The target was a barstar (barnase inhibitor) domain-containing protein from Intrasporangiaceae, and the binder was an antibody Fv, with residues numbered sequentially along each chain.

Target sequence: MIRTIGPKVDLAGLIADAIEEGREVHVVEATETKQGTLEAFAEALDFPGWFGHNLDALADCLDHLAEHATQPWELIVDHVAALRAADDPAYTGLHLVLADLTLRHPSIHVTLLAR

Starting heavy-chain and light-chain sequences: VH: EVQLQQSGPELVQPGASVKISCKTSGYLFKYYTIHWVKQSHGKSLEWIGGIEAQNDRTSYKQSFKDKATLTVDKSSSTAYMELNSLTSEDSAVYYCATTNYPYWGQGTLVTVSA VL: DILLTQSPAILSVSPGERVSFSCRASQSVGSDLHWFQQRINGSPRLLIEYATNLKSGIPSRFSGSGSGTDFTLTINSVESEDIADYYCQQDYSEPDTFGSGTKLEIK

Structure prediction before any mutation:
Amino acid sequence: MIRTIGPKVDLAGLIADAIEEGREVHVVEATETKQGTLEAFAEALDFPGWFGHNLDALADCLDHLAEHATQPWELIVDHVAALRAADDPAYTGLHLVLADLTLRHPSIHVTLLAR
Amino acid sequence: EVQLQQSGPELVQPGASVKISCKTSGYLFKYYTIHWVKQSHGKSLEWIGGIEAQNDRTSYKQSFKDKATLTVDKSSSTAYMELNSLTSEDSAVYYCATTNYPYWGQGTLVTVSA
Amino acid sequence: DILLTQSPAILSVSPGERVSFSCRASQSVGSDLHWFQQRINGSPRLLIEYATNLKSGIPSRFSGSGSGTDFTLTINSVESEDIADYYCQQDYSEPDTFGSGTKLEIK
């Protein structure tokens, strides 16, 4: 249940709508590297200091946080087109992790911003 | 509702610079992209560029790349546009607006005297 | 850049009349064509987005139609408060561009 929105996105409006729907909003800014993007997730979601900085560790941390969530989520990953252009395998791996997250936790909505 | 409040009118000499401010009332300012639009007297609207408040990423129309500089100050929820090397062709009303233009500032008149 | 040509430049009508504004794009913009109203001394106001979608708070007498290169804004019964300039705008391709405008006058 991943939604991808094109580059002409009104991010503030998207966030306001999600808040009005009662969702906890998390915004992650992807970078042009896998490592930078993993760091952006860790910072945005307050991952523990032992986070392993790989896609398996990302999946585990997201799953753990989702299991303890008290509200449905809107997880927004911005600038994924920059990651895809620079490191397509990292983008593909990230997309699979997030898709699996939404299947295991239906209350979590993921939105990718293709800019 | 989001309100965009722009700085007041400017009367300037050729060759000078001017910096226009655009303050938002919205608590989500850091997630806004602020666009700037020029309207010469009696003419249509012309997009200048935009800036993402979160990360300072900018995009400019090619004809404005050497004319305009866009910045933001997240602590004051204010976007700025600086226009340099002003000529009479820069005399216009300048608007700030949010992405897809649902919210507009009131406009700032810039007059470049001969 | 995508050129938007609006015609006519001036429409002069009586209250209660139906009026249509034309916007033609120099190349297809799909449905990424939007309509704005600007009253004298006012900021632009978004009326219709994506060719046909009336914005919340806009009177139902306004409607939009078209796709590709030919678009129409219609006011089915003009009121005096509709005196304004009307612009089309595309965001299909950067840079965003606006049409030349059509001025609506009431006789």
């Amino acid at each position: 249940m991943i939604r991808t929105i094109g580059p002409k996105v009104d991010l503030a409006g998207l966030i306001a709508d999600a808040i009005e729907e009662g969702r906890e909003v998390h915004v992650v800014e992807a970078t042009e590297t896998k490592q930078g993007t993993l760091e952006a997730f860790a910072e945005a979601l307050d991952f523990p200091g032992w986070f392993g900085h790989n896609l398996d560790a990302l999946a585990d941390c997201l799953d753990h946080l989702a299991e303890h969530a008290t509200q449905p989520w809107e997880l927004i990953v911005d600038h994924v087109a920059a990651l895809r252009a620079a490191d397509d395998p990292a983008y593909t791996g990230l997309h699979l992790v997030l898709a699996d997250l939404t299947l295991r936790h239906p209350s979590i909505h993921v939105t990718l911003l293709a800019r | 509702e989001v309100q965009l409040q722009q700085s007041g009118p400017e009367l300037v000499q050729p060759g000078a610079s001017v910096k226009i401010s655009c303050k938002t009332s919205g608590y989500l300012f850091k997630y806004y992209t602020i666009h700037w639009v020029k309207q010469s007297h009696g003419k249509s609207l012309e997009w200048i560029g935009g800036i993402e408040a979160q990360n300072d990423r900018t995009s400019y129309k090619q004809s404005f790349k050497d004319k305009a500089t866009l910045t933001v100050d997240k602590s004051s929820s204010t976007a700025y546009m600086e226009l340099n090397s002003l000529t009479s062709e820069d005399s216009a009303v300048y608007y700030c607006a949010t992405t897809n233009y649902p919210y507009w500032g009131q406009g700032t008149l810039v007059t470049v005297s001969a | 850049d995508i050129l938007l040509t609006q015609s006519p430049a001036i429409l002069s009508v009586s209250p209660g009349e139906r009026v249509s504004f034309s916007c033609r794009a120099s190349q297809s913009v799909g449905s990424d064509l939007h309509w704005f109203q600007q009253r004298i001394n006012g900021s632009p106001r978004l009326l219709i987005e994506y060719a046909t979608n009336l914005k919340s708070g806009i009177p139902s007498r306004f409607s939009g139609s078209g796709s590709g290169t030919d678009f129409t804004l219609t006011i089915n019964s003009v009121e005096s408060e509709d005196i304004a300039d009307y612009y089309c705008q595309q965001d299909y391709s950067e840079p965003d561009t606006f049409g030349s405008g059509t001025k609506l006058e009431i006789k």

Nothing here was measured: the structures are computed models, and every effect on binding is a computational call that rests on how a structure prediction model scored the interface.

The first variant joined two mutations, heavy-chain Leu28→Lys + heavy-chain Arg57→Lys. In the starting design, Leu28 in CDR-H1 lay against target Ala12, Ile15 and Ala16, a greasy stretch of helix, while Arg57 in CDR-H2 rested on target His79. With both changes the variant was far less likely to bind, by the model, so the starting design remained the best design so far. The model could not place either new lysine with confidence, which leaves no new contacts to read. A likely problem was the charged Lys28 facing apolar helix residues, though the pair was never split to test this.

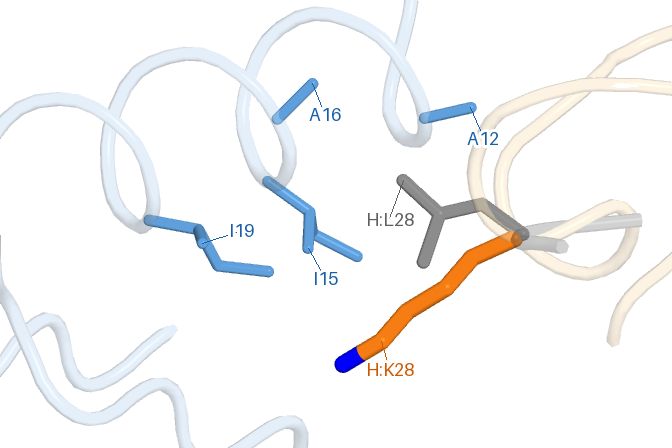
Heavy-chain Leu28→Lys beside target Ala12, Ile15, Ala16 and Ile19 (blue), with the old side chain in gray and the new one in orange, laid onto the earlier design's pose. Throughout, dashed lines are the polar contacts of just the one model drawn; some don't hold up in repeat predictions, and the text doesn't count them.

Next came heavy-chain Leu28→Met + light-chain Asp96→Ala. Leu28 had the same helix contacts as before, and Asp96 in CDR-L3 formed a salt bridge with target Lys8. By the model, this variant was less likely to bind than the best design so far, and it was dropped. Met28 still touched Ala12 and Ile15 but no longer Ala16, and Ala96 made no lasting contact with the target. Elsewhere, heavy-chain Asn55 gained a hydrogen bond to His79, while heavy-chain Tyr31 let go of Val27. Alanine carries no charge and could not replace the salt bridge, but the shifts at Leu28 and Tyr31 may have mattered as much.

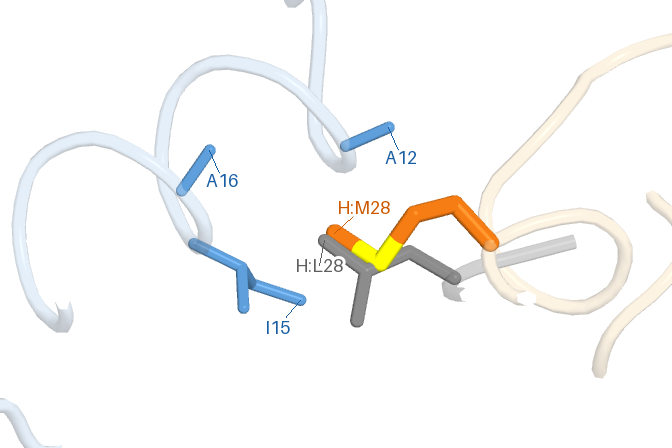
Heavy-chain Leu28→Met beside target Ala12, Ile15 and Ala16.

The following variant carried heavy-chain Asn100→Ser + light-chain Asp96→Trp. Asn100, in CDR-H3, only grazed target Lys8, and Asp96 held its salt bridge to the same lysine. The model saw essentially no difference in the likelihood of binding, and the best design so far was kept. Neither Ser100 nor Trp96 settled against the target. Since the salt bridge disappeared without a clear penalty, it probably contributed little in this setting, unless the serine quietly compensated.

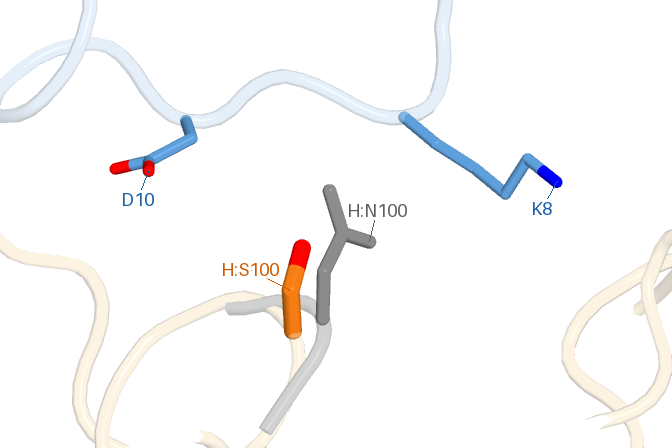
Heavy-chain Asn100→Ser near target Lys8 and Asp10.

Heavy-chain Leu28→Pro + heavy-chain Glu52→Ile were then tried together. Leu28 covered the Ala12, Ile15 and Ala16 patch. Glu52, in CDR-H2, had a mixed role: it formed a salt bridge with target Arg115 and a hydrogen bond to His79, yet sat close to the like-charged Asp78. The result was far less likely to bind, by the model, and the best design so far stood. Neither new residue had a trustworthy position. Isoleucine can form neither a salt bridge nor a side-chain hydrogen bond, so losing Glu52 plausibly hurt, but the proline came with it and the blame cannot be divided here.

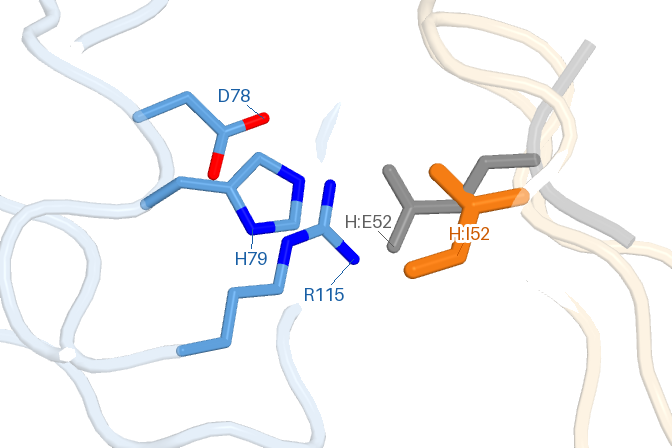
Heavy-chain Glu52→Ile near target Asp78, His79 and Arg115, laid onto the earlier design's pose.

A single mutation followed, heavy-chain Asn55→Ser. Asn55, in CDR-H2, both hydrogen-bonded to target Glu29 and lay against it. The model judged the serine variant less likely to bind, so asparagine was retained. Ser55 made only marginal contact with Glu29 and His79, although neighboring heavy-chain Gln54 moved in against Glu29. Serine is polar but shorter than asparagine, and it probably could not reach Glu29 as well.

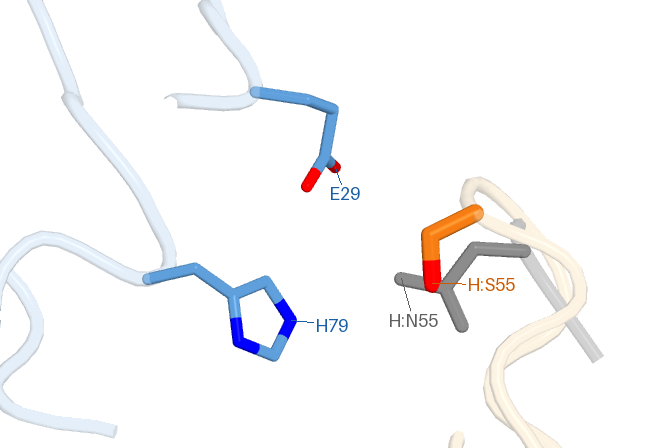
Heavy-chain Asn55→Ser near target Glu29 and His79.

The same position changed again in heavy-chain Asn55→Gly + heavy-chain Arg57→Val. Asn55 supplied the hydrogen bond to Glu29, and Arg57 covered His79. Binding became far less likely, by the model, and the best design so far was unchanged. Neither substitution could be placed reliably at the interface. Glycine has no side chain with which to replace asparagine's contact, which fits the fall, but the valine may also have contributed.

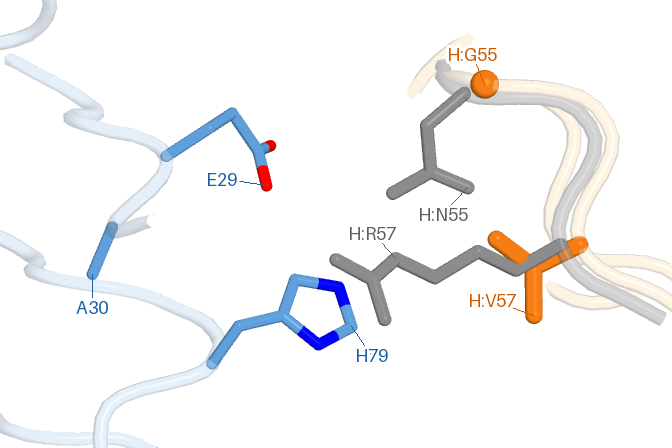
Heavy-chain Asn55→Gly and Arg57→Val near target Glu29, Ala30 and His79.

Another pair was heavy-chain Leu28→Arg + heavy-chain Arg57→Tyr. Once more Leu28 began on Ala12, Ile15 and Ala16, and Arg57 on His79. The model made this variant far less likely to bind than the best design so far, which was kept. It offered no dependable placement for Arg28 or Tyr57. As with lysine, a positive charge was probably a poor match for the apolar helix surface, while the effect of Tyr57 stayed hidden behind it.

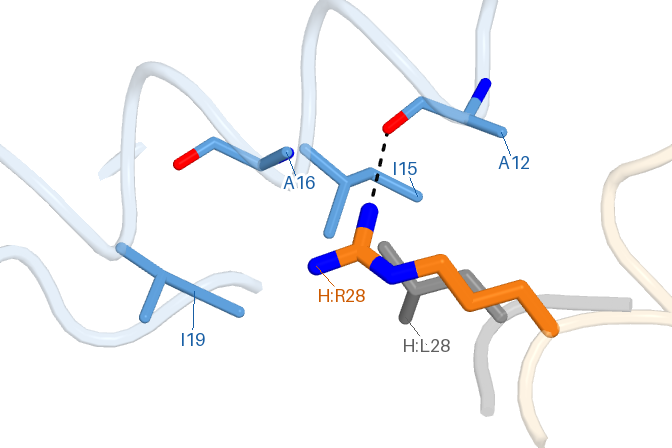
Heavy-chain Leu28→Arg near target Ala12, Ile15, Ala16 and Ile19.

Attention moved to heavy-chain Thr33→Asn + light-chain Asp91→Glu. Thr33, in CDR-H1, was in only slight contact with target Arg115, whereas Asp91, in CDR-L3, lay against Lys8. This pair was also far less likely to bind, by the model, and neither mutation was carried forward. The new residues had no well-defined positions. Glutamate keeps aspartate's negative charge and is only one carbon longer, so charge does not account for the drop. The earlier contacts do not explain its size either, or show which mutation caused it.

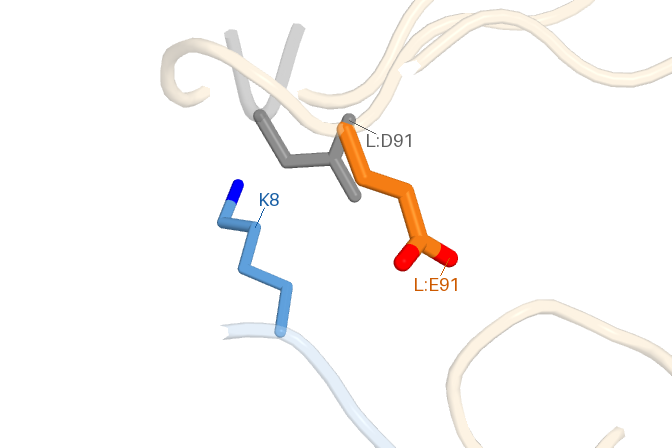
Light-chain Asp91→Glu near target Lys8.

The next variant combined heavy-chain Leu28→Phe + heavy-chain Tyr31→Ser. Leu28 touched Ala12, Ile15 and Ala16. Close by in CDR-H1, Tyr31 spread over target Leu11, Ala12, Ile15 and Val27, the broadest apolar contact in the interface. Far less likely to bind was the model's call, and the best design so far survived. Neither side chain was placed with any certainty. Serine is small and polar and could not cover what the tyrosine ring had covered, a likely cause, though Phe28 was not tested alone.

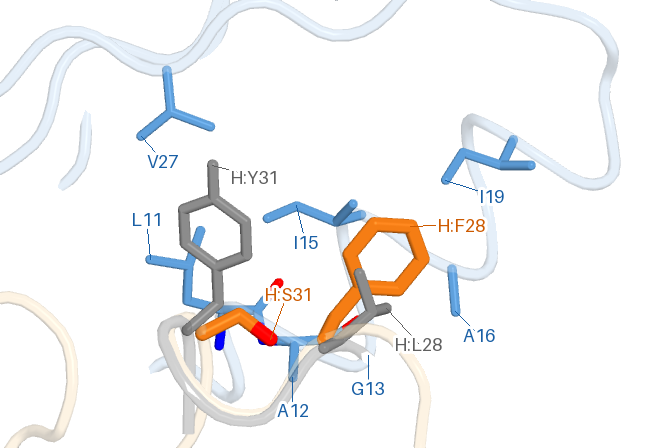
Heavy-chain Leu28→Phe and Tyr31→Ser near target Leu11, Ala12, Gly13, Ile15, Ala16, Ile19 and Val27, laid onto the earlier design's pose.

Two other CDR-H1 tyrosines changed in heavy-chain Tyr27→Pro + heavy-chain Tyr32→His. Tyr27 brushed target Ile19, and Tyr32 lay against Ala12. By the model, this variant was more likely to bind, and it became the best design so far, with both mutations carried forward. Pro27 lost the slight touch on Ile19, while His32 stayed against Ala12. These contacts do not explain the gain, and the two mutations were not separated, so neither can claim it.

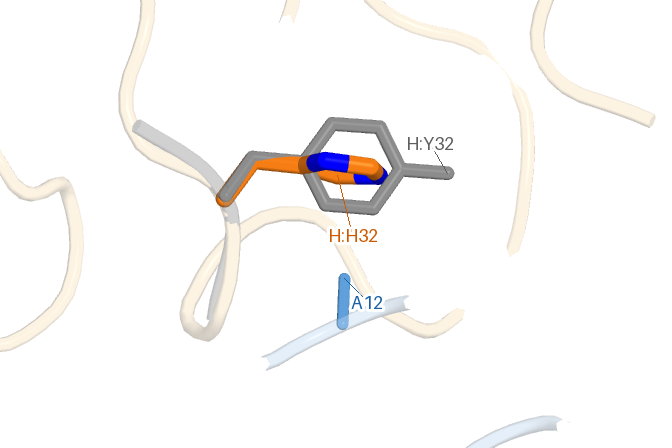
Heavy-chain Tyr32→His beside target Ala12.

On this new background came heavy-chain Leu28→Lys + heavy-chain Tyr31→Arg. Leu28 still held Ala12, Ile15 and Ala16. Tyr31 covered Leu11, Ala12, Ile15 and Val27, and its backbone hydrogen-bonded to the backbone of Ala12. The variant was far less likely to bind, by the model, and both mutations were discarded. No firm position emerged for Lys28 or Arg31. Two positive charges had replaced two largely apolar side chains over an apolar patch, a probable reason for the loss.

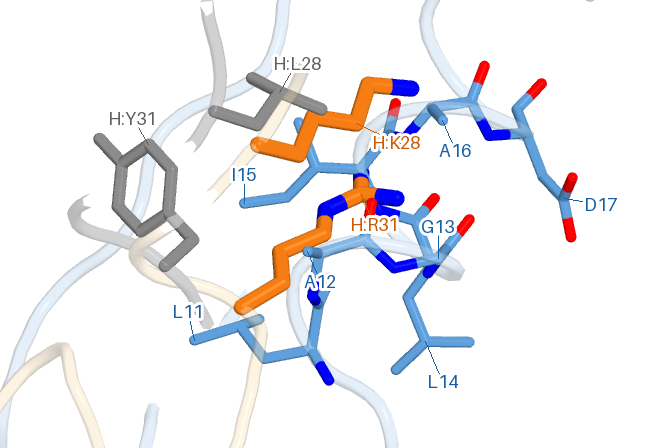
Heavy-chain Leu28→Lys and Tyr31→Arg near target Leu11, Ala12, Gly13, Leu14, Ile15, Ala16 and Asp17, laid onto the earlier design's pose.

Heavy-chain Thr99→Gln was tested alone. Thr99, in CDR-H3, lay against target Asp10, in the loop that leads into the helix. The model found the glutamine variant far more likely to bind, and it became the best design so far. Gln99 touched both Lys8 and Asp10, and the side chain of neighboring Asn100 gained a hydrogen bond to the backbone of Lys8. Glutamine is longer than threonine and is polar without being charged, which probably let it sit beside a positive and a negative residue at once.

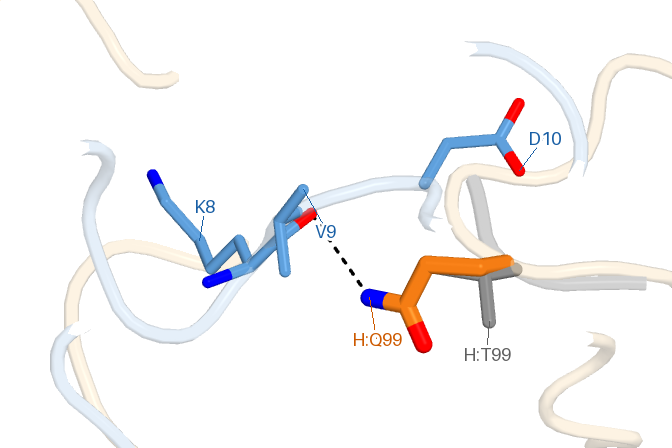
Heavy-chain Thr99→Gln near target Lys8, Val9 and Asp10.

With Gln99 in place, the next variant held heavy-chain Asn100→Arg + light-chain Asp32→Trp. Asn100 now had its side-chain hydrogen bond to the backbone of Lys8, while Asp32, in CDR-L1, had no lasting contact with the target. The model rated the pair less likely to bind, and the best design so far kept both original residues. Arg100 merely skimmed Lys8 and Asp10, though Trp32 did come to rest on Lys8. The lost hydrogen bond probably outweighed the tryptophan's new contact.

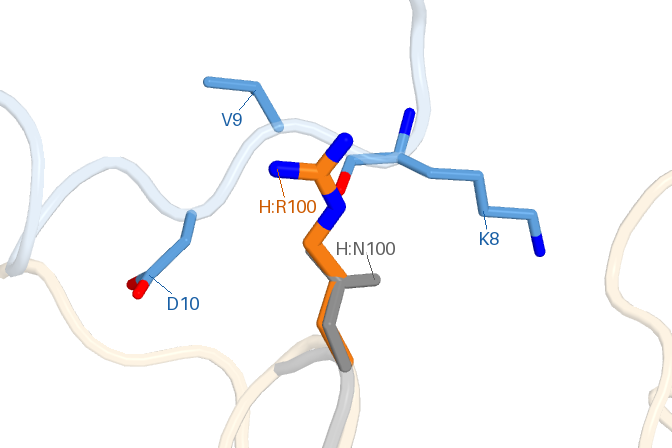
Heavy-chain Asn100→Arg near target Lys8, Val9 and Asp10.

Heavy-chain Asn100→Glu then changed that position by itself, starting from the same hydrogen bond to Lys8. This variant too was less likely to bind, by the model, and asparagine stayed. Glu100 had only light contact with Lys8 and Asp10, and the hydrogen bond was gone. Glutamate brought a negative charge close to the like-charged Asp10, which may have added to that loss.

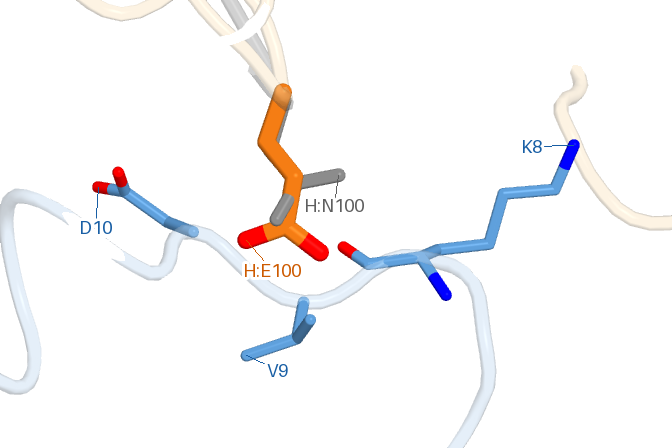
Heavy-chain Asn100→Glu near target Lys8, Val9 and Asp10.

Heavy-chain Leu28→Tyr + heavy-chain Asn100→Trp altered both ends of the heavy-chain contact. In the best design so far, Leu28 lay against Ile15 and Ala16, and Asn100 held the backbone of Lys8. The model considered the double variant far less likely to bind, and neither mutation was kept. Tyr28 and Trp100 could not be positioned with confidence. Both are bulky aromatics replacing smaller residues, so size was a plausible problem, at one site or both.

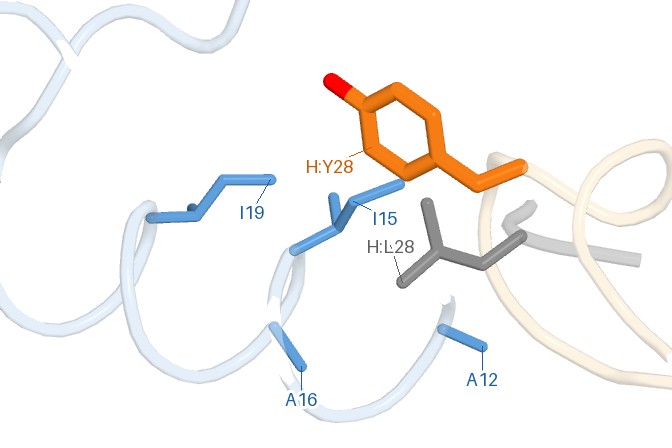
Heavy-chain Leu28→Tyr near target Ala12, Ile15, Ala16 and Ile19.

Heavy-chain Leu28→Pro returned, this time alone, with Leu28 again resting on Ile15 and Ala16. By the model, the single mutation was enough to make binding far less likely, and leucine was kept. Pro28 made no durable contact with the target. Proline has a smaller side chain and a rigid ring that restricts the backbone, so it probably could not fill leucine's place. The result also suggests that proline alone could account for much of the harm in the earlier pair with Glu52→Ile.

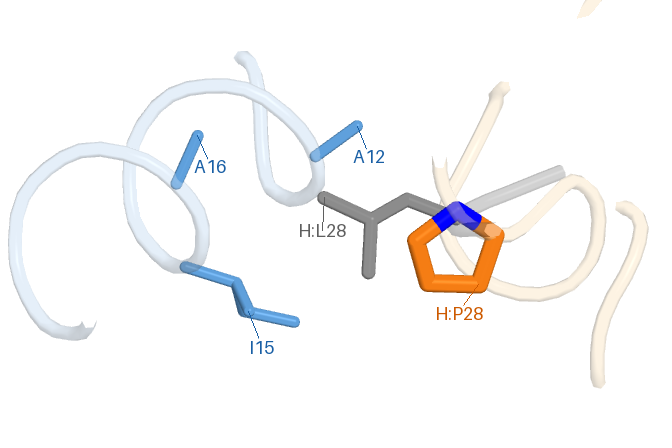
Heavy-chain Leu28→Pro near target Ala12, Ile15 and Ala16.

Heavy-chain Leu28→Asn tested a polar side chain at the same place, against the same Ile15 and Ala16 contacts. The variant was less likely to bind, by the model, though the fall was smaller than with proline, and Leu28 remained. Asn28 had only faint contact with Ala12, Ile15 and Ile19. Asparagine is close to leucine in size but polar, so the mismatch with apolar neighbors was the likely cost.

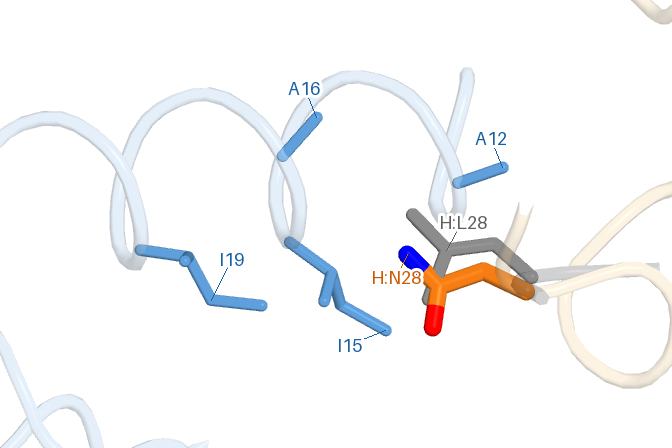
Heavy-chain Leu28→Asn near target Ala12, Ile15, Ala16 and Ile19.

Heavy-chain Asn55→Tyr placed a large aromatic where Asn55 had been hydrogen-bonding to Glu29 and lying against it. The model called binding about equally likely, and the best design so far was left as it was. Tyr55 touched Glu29, Asp78 and His79 and hydrogen-bonded to Asp78. In exchange, Leu28 lost Ile15, Tyr31 lost Val27, and Glu52 was no longer close to the like-charged Glu29. The new local contacts were probably offset by the weaker hold on the apolar patch.

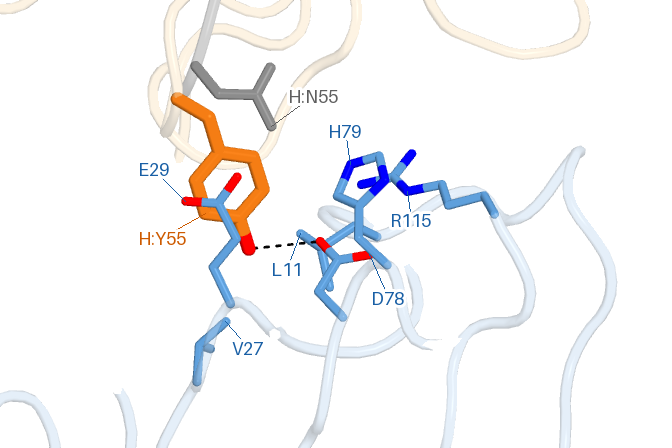
Heavy-chain Asn55→Tyr near target Leu11, Val27, Glu29, Asp78, His79 and Arg115.

The overall best was therefore the starting design with heavy-chain Tyr27→Pro + Tyr32→His + Thr99→Gln, predicted to be far more likely to bind than the start.

Final heavy-chain and light-chain sequences: VH: EVQLQQSGPELVQPGASVKISCKTSGPLFKYHTIHWVKQSHGKSLEWIGGIEAQNDRTSYKQSFKDKATLTVDKSSSTAYMELNSLTSEDSAVYYCATQNYPYWGQGTLVTVSA VL: DILLTQSPAILSVSPGERVSFSCRASQSVGSDLHWFQQRINGSPRLLIEYATNLKSGIPSRFSGSGSGTDFTLTINSVESEDIADYYCQQDYSEPDTFGSGTKLEIK

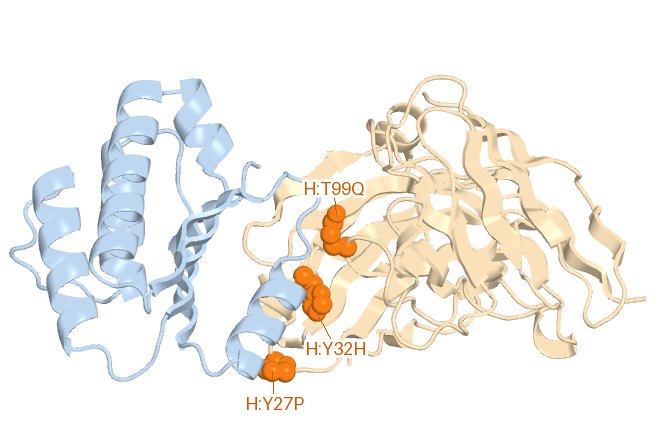
The whole final complex, with the target in pale blue, the binder in pale orange, and the side chains that differ from the start as orange spheres.

For this target, the predictions favored a binder that met an apolar patch and a polar, charged rim with matching side chains. On the patch formed by target Leu11, Ala12, Ile15, Ala16 and Val27, heavy-chain position 28 favored leucine. Proline and asparagine each lowered predicted binding on their own, and every variant that combined another residue there with a second mutation also fell. Charged side chains are best avoided at this position. Heavy-chain Tyr31 appeared to need its broad aromatic surface, but serine and arginine were tried there only alongside changes at Leu28, so that lesson is less certain.

Around target Lys8 and Asp10, the clearest single gain came from a longer, uncharged polar residue, glutamine, at heavy-chain position 99. Beside it, Asn100 was worth keeping once its side chain held the backbone of Lys8: glutamate alone lowered predicted binding, and arginine and tryptophan fell in pairs. Serine had been neutral there, but only before Gln99 arrived and with a second mutation present. Light-chain Asp91 also lay against Lys8 and is safest kept, although its one replacement was paired. The salt bridge from light-chain Asp96 looked less essential, since a variant without it held level.

At the rim near target Glu29, Asp78, His79 and Arg115, heavy-chain position 55 favored a side chain with reach and hydrogen-bonding ability. Asparagine served well, tyrosine was about equal, serine was worse, and glycine fell as part of a pair. Heavy-chain Glu52 and Arg57 are best kept for their contacts with Arg115 and His79, but neither was changed alone, so their individual worth remains open. So does the split of credit between Pro27 and His32, which are best carried together.